Mutating an antibody Fv against a glutaredoxin-like protein

The target is a glutaredoxin-like protein from Desulfobulbales, possibly a single domain of it.

Target sequence: MSQVEKDISQQRQQPEIHLLTLSTCFFCSTLKRQLKEAGFQYSYTDLDLLPESERDKQIEELREFNPEESFPVIIIDNVAIVGYQEERIKKELGLS

Starting Fv, numbered sequentially along each chain: VH: EVQLVESGGGLVQPGGSLRLSCAASGFTFRWSEMTWVRQAPGKGLEWVSVIANPSNTYYADSVKGRFTISRHNSKNTLFLQMNSLRAEDTAVYYCARSGYRTGFDVWGQGTTVTVSS VL: DIQMTQSPSSLSASVGDRVTITCRASQSISDYLNWYQQKPGKAPKLLIFAASNLQTGAPSRFSGSGSGTDFTLTISSLQPEDFATYYCQQVYSGLPMTFGQGTKLEIK

Predicted structure:
């Protein structure tokens, strides 16, 4: 494979990762560190740092699948995992 | 206002069990990560376990497999089930509200566990 | 695991002295360091979070500084109520977290 083909292949294997987190959450921080150490790029929203109306709206929109308001929520491509479920997260990332 | 109160400590023989409780008030308990920290007589602070809502838990190696942290959010109560107790588990046990960037800003006054024949 | 080493293990000082206690991490922890005060028979009390932020209600004579591996707690003018044991705590990237072994500050 040429270097260009390797670079393209590597880009296409990177999942789209977004985290819904709280800024004071140790499990959220642990997950961010683990993703960084594993070489994954991710974005995140610290819900507790949003303006109150937007924070409340986002928490309510999550309530159907996250009624206990558990964090982190990790969204990998279109699969949401509620809570720090290490084994499921590794599976969705192709690490196990 | 914001308050944590531990209970359930006592004298127990090696191999025995105890269940500690921590009653919380004055804050949004379900959004808080809650922690147990212990202190053996004359020794420093040792982190024991942390729980986020409802099942995300993490344990110090010294207690993993023997201790279970849990919570009841509707009753604002944190628990520590301690099984297979050993002499080195003798300590004052504190519950605390954990804060990644804000520190452990609320602590209970502790409950004493003594593991002795 | 990240080890936290406090220096000194104990010290004696007089009321009015400027006191400095240090904490060293075994690897960089950025500014993810907290300081606690503990008096005999009492629970620890948060003084400083994120290396340098004074907790609400803590006396302004306490200050924290440092980043990376070397951190300092300073008491600008020691008061009688400051004789206690002080602990640093790292919370770098979440878990596991660890405490320093403590620094006992005694009256001279």
């Amino acid at each position: 494979m040429s270097q260009v083909e390797k670079d393209i292949s590597q880009q296409r294997q990177q999942p789209e990762i977004h985290l819904l987190t709280l800024s004071t959450c140790f499990f959220c921080s642990t997950l961010k560190r683990q993703l960084k150490e594993a070489g994954f790029q991710y974005s995140y929203t610290d819900l507790d740092l949003l303006p109150e109306s937007e924070r409340d709206k986002q928490i309510e929109e999550l309530r159907e699948f996250n009624p206990e308001e558990s964090f982190p929520v990790i969204i990998i491509d279109n699969v949401a995992i509620v809570g720090y479920q290490e084994e499921r997260i590794k599976k969705e990332l192709g690490l196990s | 206002e914001v308050q944590l109160v531990e209970s359930g400590g006592g004298l127990v023989q090696p191999g025995g069990s105890l269940r500690l409780s921590c009653a919380a008030s004055g804050f949004t308990f379900r959004w808080s990560e809650m922690t147990w920290v212990r202190q053996a007589p004359g020794k420093g602070l040792e982190w024991v376990s942390v729980i986020a809502n409802p099942s995300n838990t993490y344990y110090a190696d010294s207690v993993k497999g023997r201790f279970t942290i849990s919570r009841h959010n509707s009753k604002n109560t944190l628990f520590l089930q301690m099984n297979s107790l050993r002499a080195e588990d003798t300590a004052v046990y504190y519950c605390a509200r954990s804060g990644y960037r804000t520190g452990f800003d609320v602590w209970g006054q502790g409950t004493t566990v003594t593991v002795s024949s | 695991d990240i080890q936290m080493t406090q220096s000194p293990s104990s010290l004696s000082a007089s009321v009015g002295d400027r006191v400095t206690i240090t904490c060293r991490a075994s690897q960089s922890i950025s500014d993810y360091l907290n300081w606690y005060q503990q008096k005999p028979g009492k629970a620890p009390k948060l003084l400083i979070f994120a290396a340098s932020n004074l907790q609400t209600g803590a006396p302004s004579r306490f200050s924290g500084s440092g980043s990376g591996t070397d951190f300092t707690l300073t008491i600008s003018s020691l008061q009688p109520e400051d004789f206690a044991t002080y602990y640093c705590q790292q919370v770098y990237s979440g878990l596991p977290m660890t405490f320093g072994q403590g620094t006992k500050l005694e009256i001279k």

All structures and binding effects here are computed predictions, not measurements.

Q: What does VH N56T do in CDR-H2?

A: Computed binding is about level, so the starting design remains the incumbent. Asn56 lies against target Phe27, Gly83 and Tyr84, hydrogen-bonding to the Tyr84 backbone; threonine keeps only the packing against the two aromatics. VH Pro54 gains target Ser70 while VL Leu95 loses target Phe26.

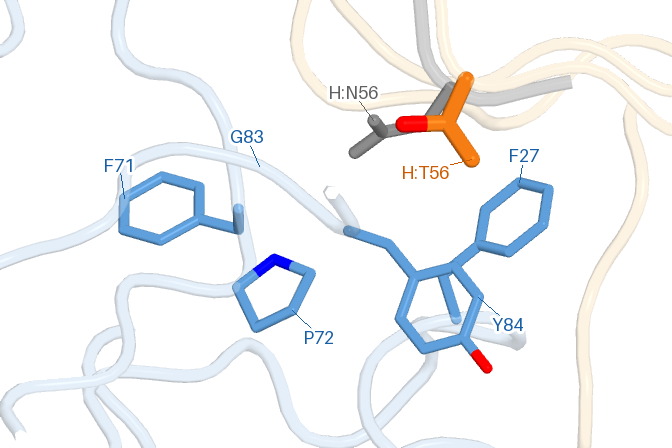
VH N56T near target Phe27, Gly83 and Tyr84, with the old side chain gray, the new one orange and the target blue. Only one of the repeated predictions is pictured each time, with dashes for its possible hydrogen bonds; the text follows the consensus of the predictions, so the two can differ.

Q: How does VH R30W fare in CDR-H1?

A: It underperforms in silico and is dropped. Arg30 forms a salt bridge with target Glu69, which neutral tryptophan cannot make. That may be the cost, though the variant has no reliable pose to inspect.

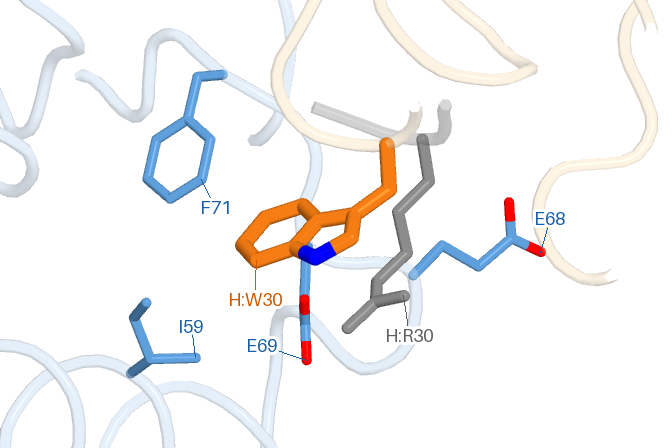
VH R30W beside target Glu68 and Glu69.

Q: What follows from VH N53Y/Y100M?

A: The pair is predicted to destabilize the complex and is discarded. Asn53 in CDR-H2 hydrogen-bonds to target Ser70 and the Glu68 backbone. Tyr100 in CDR-H3 rests on target Phe26 and Ser29 and makes a backbone-to-backbone hydrogen bond with Thr24. The new pose is uncertain; losing either the compact amide or the ring could be responsible.

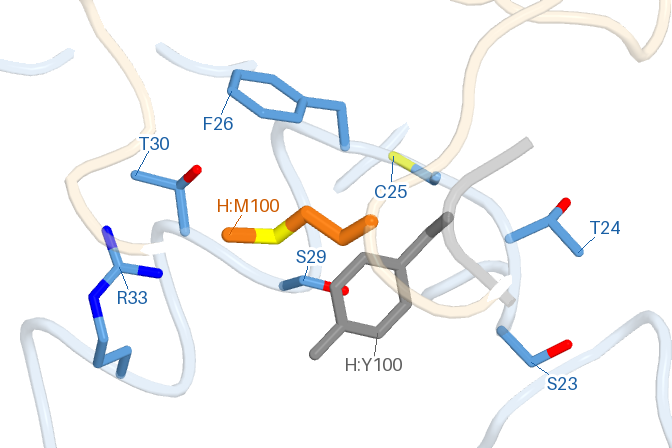
VH Y100M near target Thr24, Phe26 and Ser29.

Q: And VH E33L/R101Q?

A: Computed binding goes down, leaving the incumbent in place. Glu33 in CDR-H1 sits against target Cys25 and Phe26 and hydrogen-bonds to the backbone of Phe26 and Phe27, which leucine's side chain cannot do. Arg101 in CDR-H3 only grazes target Ser23. Glu33 seems the greater loss, but no dependable pose confirms it.

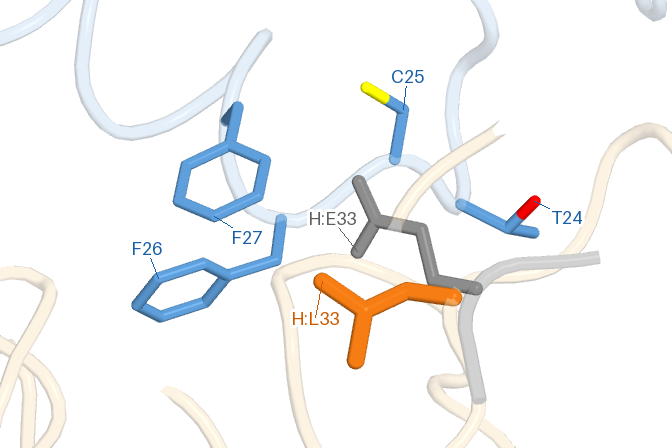
VH E33L by target Cys25, Phe26 and Phe27.

Q: What happens with VH N56T/VL M97F?

A: This variant is predicted to boost binding and becomes the incumbent. In CDR-L3, Phe97 takes over methionine's contact with target Phe26, while Thr56 holds no consistent contact. VH Trp31 gains target Phe71, and VL Ser93 loses its backbone hydrogen bond to target Arg33. Since N56T alone was neutral, the benefit probably involves Phe97 meeting Phe26 ring to ring.

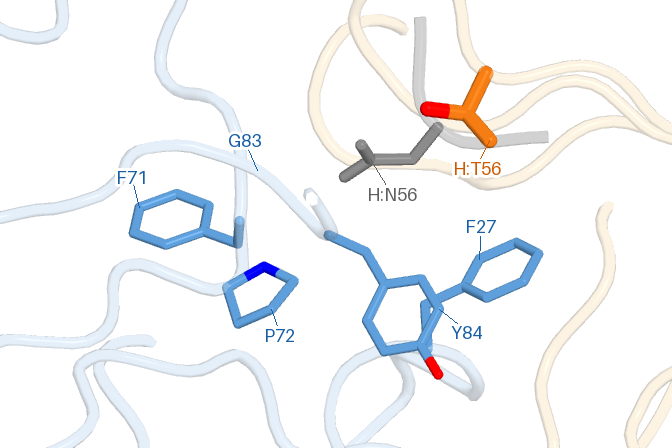
VH N56T near target Phe27 and Tyr84.

Q: What is the effect of VH A52V in CDR-H2?

A: It is predicted to diminish binding and is not kept. Ala52 lies against target Phe27, where branched valine may not fit, although the variant cannot be placed reliably.

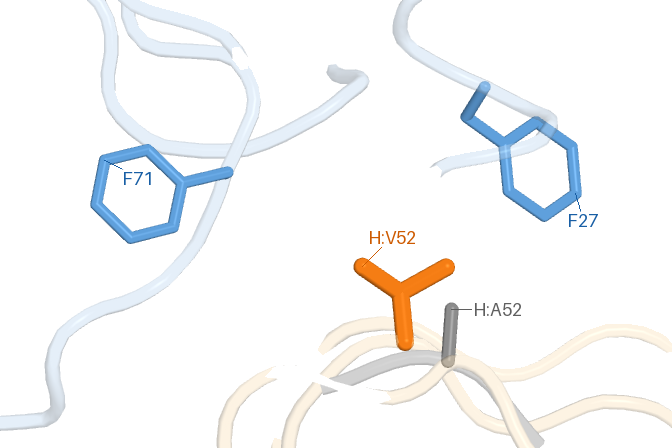
VH A52V beside target Phe27 and Phe71.

Q: How does VH E33P/VL F97I compare?

A: Computed binding goes down sharply, with no trustworthy pose, so the incumbent stays. Proline cannot reproduce Glu33's hydrogen bond to the target Phe26 backbone, and isoleucine removes the ring that meets Phe26's side chain. Either could matter.

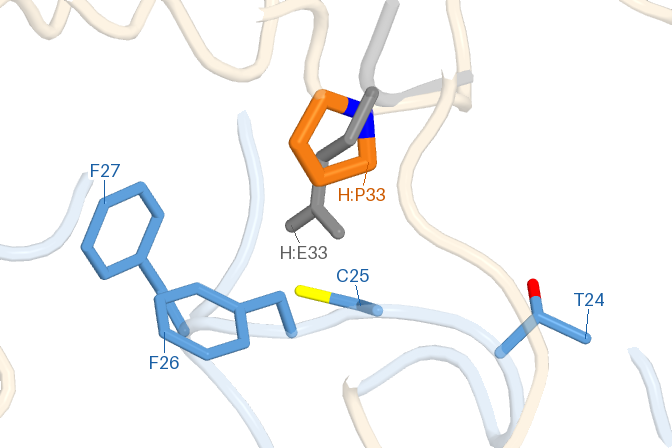
VH E33P by target Cys25, Phe26 and Phe27.

Q: What about VH S98N in CDR-H3?

A: It underperforms in silico and is set aside. Ser98 merely brushes target Thr24 and the variant's pose is unresolved, so contacts do not explain the result. A larger polar group may sit poorly near target Phe26.

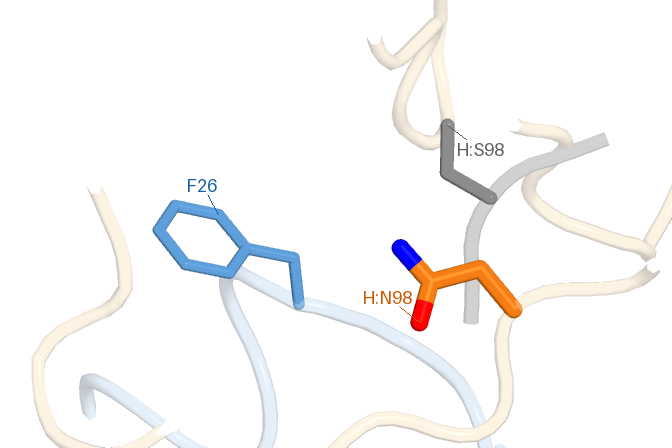
VH S98N near target Phe26.

Q: What does VH E33M/VL Y92D do?

A: It is predicted to destabilize the complex, and neither mutation is retained. Methionine lacks Glu33's hydrogen-bonding carboxylate. Tyr92 in CDR-L3 leans on target Arg33 and hydrogen-bonds to it through its own backbone. Aspartate might pair with that arginine, but no credible pose emerges to show it.

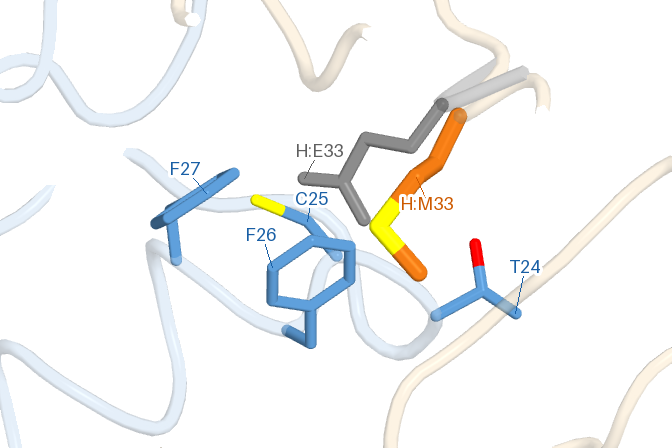
VH E33M, laid onto the earlier design's pose, by target Cys25, Phe26 and Phe27.

Q: How does VH N53Y/Y58R fare in CDR-H2?

A: It underperforms badly in silico and is dropped. In the incumbent, Asn53 hydrogen-bonds to the backbone of target Glu68 and Glu69, and Tyr58 covers target Phe27. Tyrosine may crowd the first site, and a charge may suit the second poorly; the pose is too uncertain to tell.

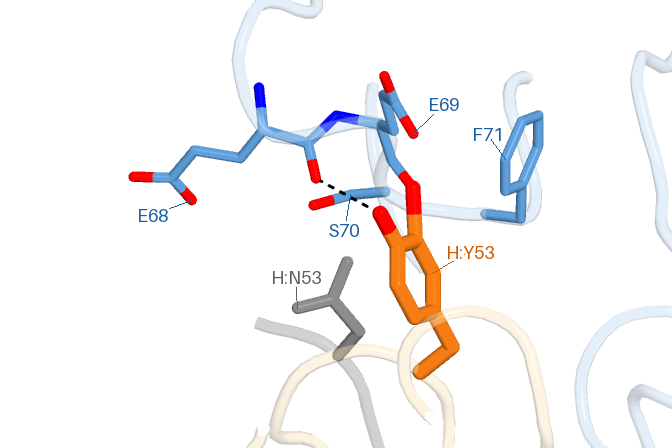
VH N53Y near target Glu68, Glu69 and Ser70.

Q: What comes of VH S55R in CDR-H2?

A: Computed binding goes up strongly, making this the incumbent. Serine has no lasting target contact, whereas arginine reaches target Gln85, despite the like charge of target Arg88 nearby. VH Thr56 gains target Phe27 and VH Tyr100 adds packing on target Thr24, while VH Trp31 loses target Phe71 and VH Asn53 its bond to the target Glu68 backbone. The longer reach plausibly outweighs those costs.

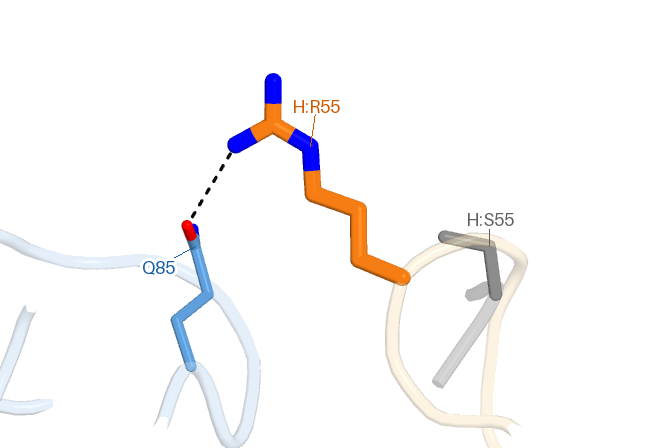
VH S55R beside target Gln85, with the old binder laid onto the new pose.

Q: What happens with VH W31Y/VL V91I?

A: The pair is predicted to diminish binding greatly and is discarded. In CDR-H1, Tyr31 keeps tryptophan's contact with target Leu22 and hydrogen bond to Glu69, but no longer reaches target Arg55 or Ile59. VL position 91 in CDR-L3 only skims target Phe26 either way. VH framework Asn73 loses a hydrogen bond to target Glu68, and VL Tyr92 regains its backbone bond to target Arg33. The smaller ring is the likelier cause, though it is not tested alone.

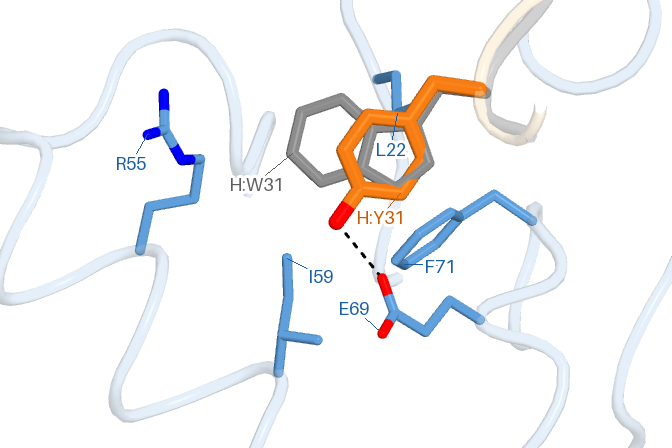
VH W31Y among target Leu22, Arg55, Ile59 and Glu69.

Q: And VH E33Y/VL S93R?

A: Computed binding goes down steeply, so the incumbent stands. Bulky tyrosine replaces the glutamate bonded to the backbone of target Phe26 and Phe27. Ser93 in CDR-L3 lightly touches target Phe26 and Arg33, which might repel an arginine. Without a reliable pose, both explanations are tentative.

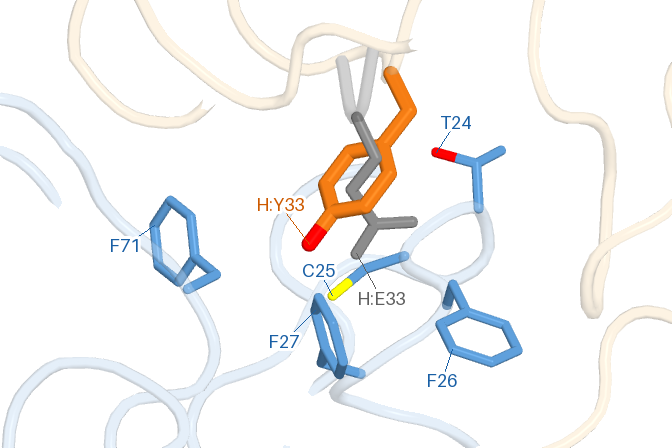
VH E33Y by target Cys25, Phe26 and Phe27.

Q: What does VL G94N do in CDR-L3?

A: Computed binding is essentially unchanged, and the mutation is not carried forward. Glycine hardly meets target Phe26, whereas asparagine touches and hydrogen-bonds to target Thr30. The new bond may only repay the cost of displacing water.

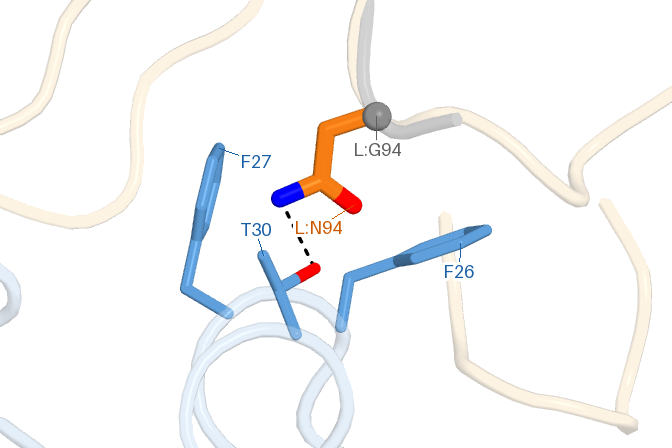
VL G94N near target Phe26 and Thr30.

Q: How does VH R30Y/Y58N compare?

A: It is predicted to destabilize the complex severely and is dropped. The mutations remove both the charge paired with target Glu69 and a ring against target Phe27. No convincing pose is found, and their effects cannot be separated.

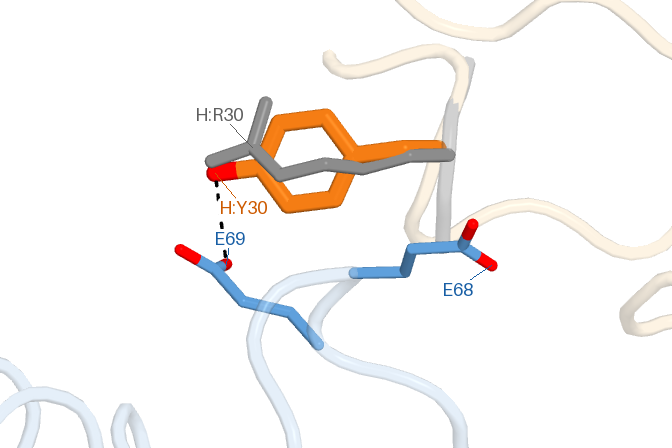
VH R30Y beside target Glu68 and Glu69.

Q: What follows from VH S98L/VL V91I?

A: It outperforms the incumbent by a wide margin in silico and replaces it. Ser98 holds no regular contact, but Leu98 settles against target Phe26, while Ile91 still only skims that ring. Nonpolar packing by leucine would fit asparagine's poor showing at this position, though neither mutation is tested alone.

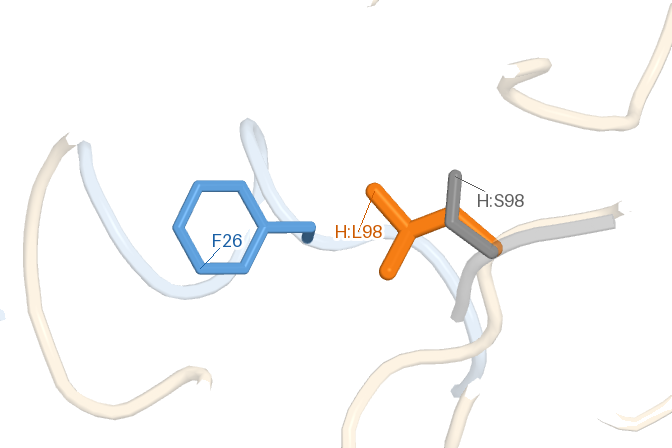
VH S98L near target Phe26.

The best design overall carries VH S55R/N56T/S98L and VL V91I/M97F. It has a confidently modelled interface and far outperforms the start in silico.

Its sequence: VH: EVQLVESGGGLVQPGGSLRLSCAASGFTFRWSEMTWVRQAPGKGLEWVSVIANPRTTYYADSVKGRFTISRHNSKNTLFLQMNSLRAEDTAVYYCARLGYRTGFDVWGQGTTVTVSS VL: DIQMTQSPSSLSASVGDRVTITCRASQSISDYLNWYQQKPGKAPKLLIFAASNLQTGAPSRFSGSGSGTDFTLTISSLQPEDFATYYCQQIYSGLPFTFGQGTKLEIK

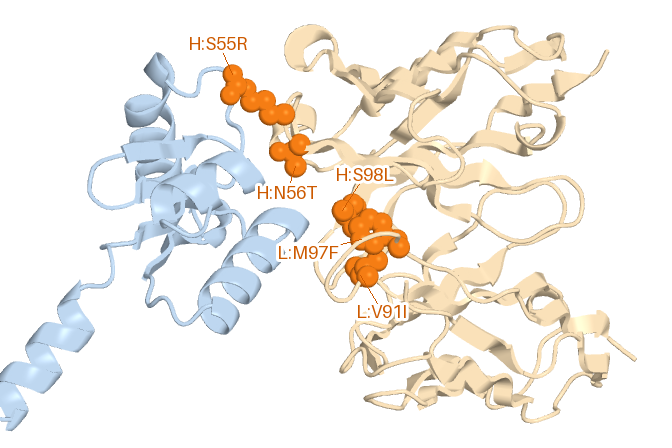
The final complex, with the target pale blue, the binder pale orange and side chains that differ from the start as orange spheres.

The predictions favor nonpolar cover for the target's two adjacent phenylalanines. Phe26 takes VH Leu98, VH Tyr100 and VL Phe97; Phe27 takes VH Val50, a small Ala52, Thr56 and Tyr58, plus VL Leu95. Their backbone appears to want the carboxylate of VH Glu33, since every variant replacing it underperforms, though always alongside another mutation.

Around this core, the models favor a positive charge at VH 30 for target Glu69, a broad tryptophan at VH 31 for target Leu22, Arg55 and Ile59, and a long arginine at VH 55, which ends up hydrogen-bonded to target Gln85. They argue against valine at VH 52 and asparagine at VH 98 and, less directly, against tyrosine at VH 53 or giving up the ring at VH 58.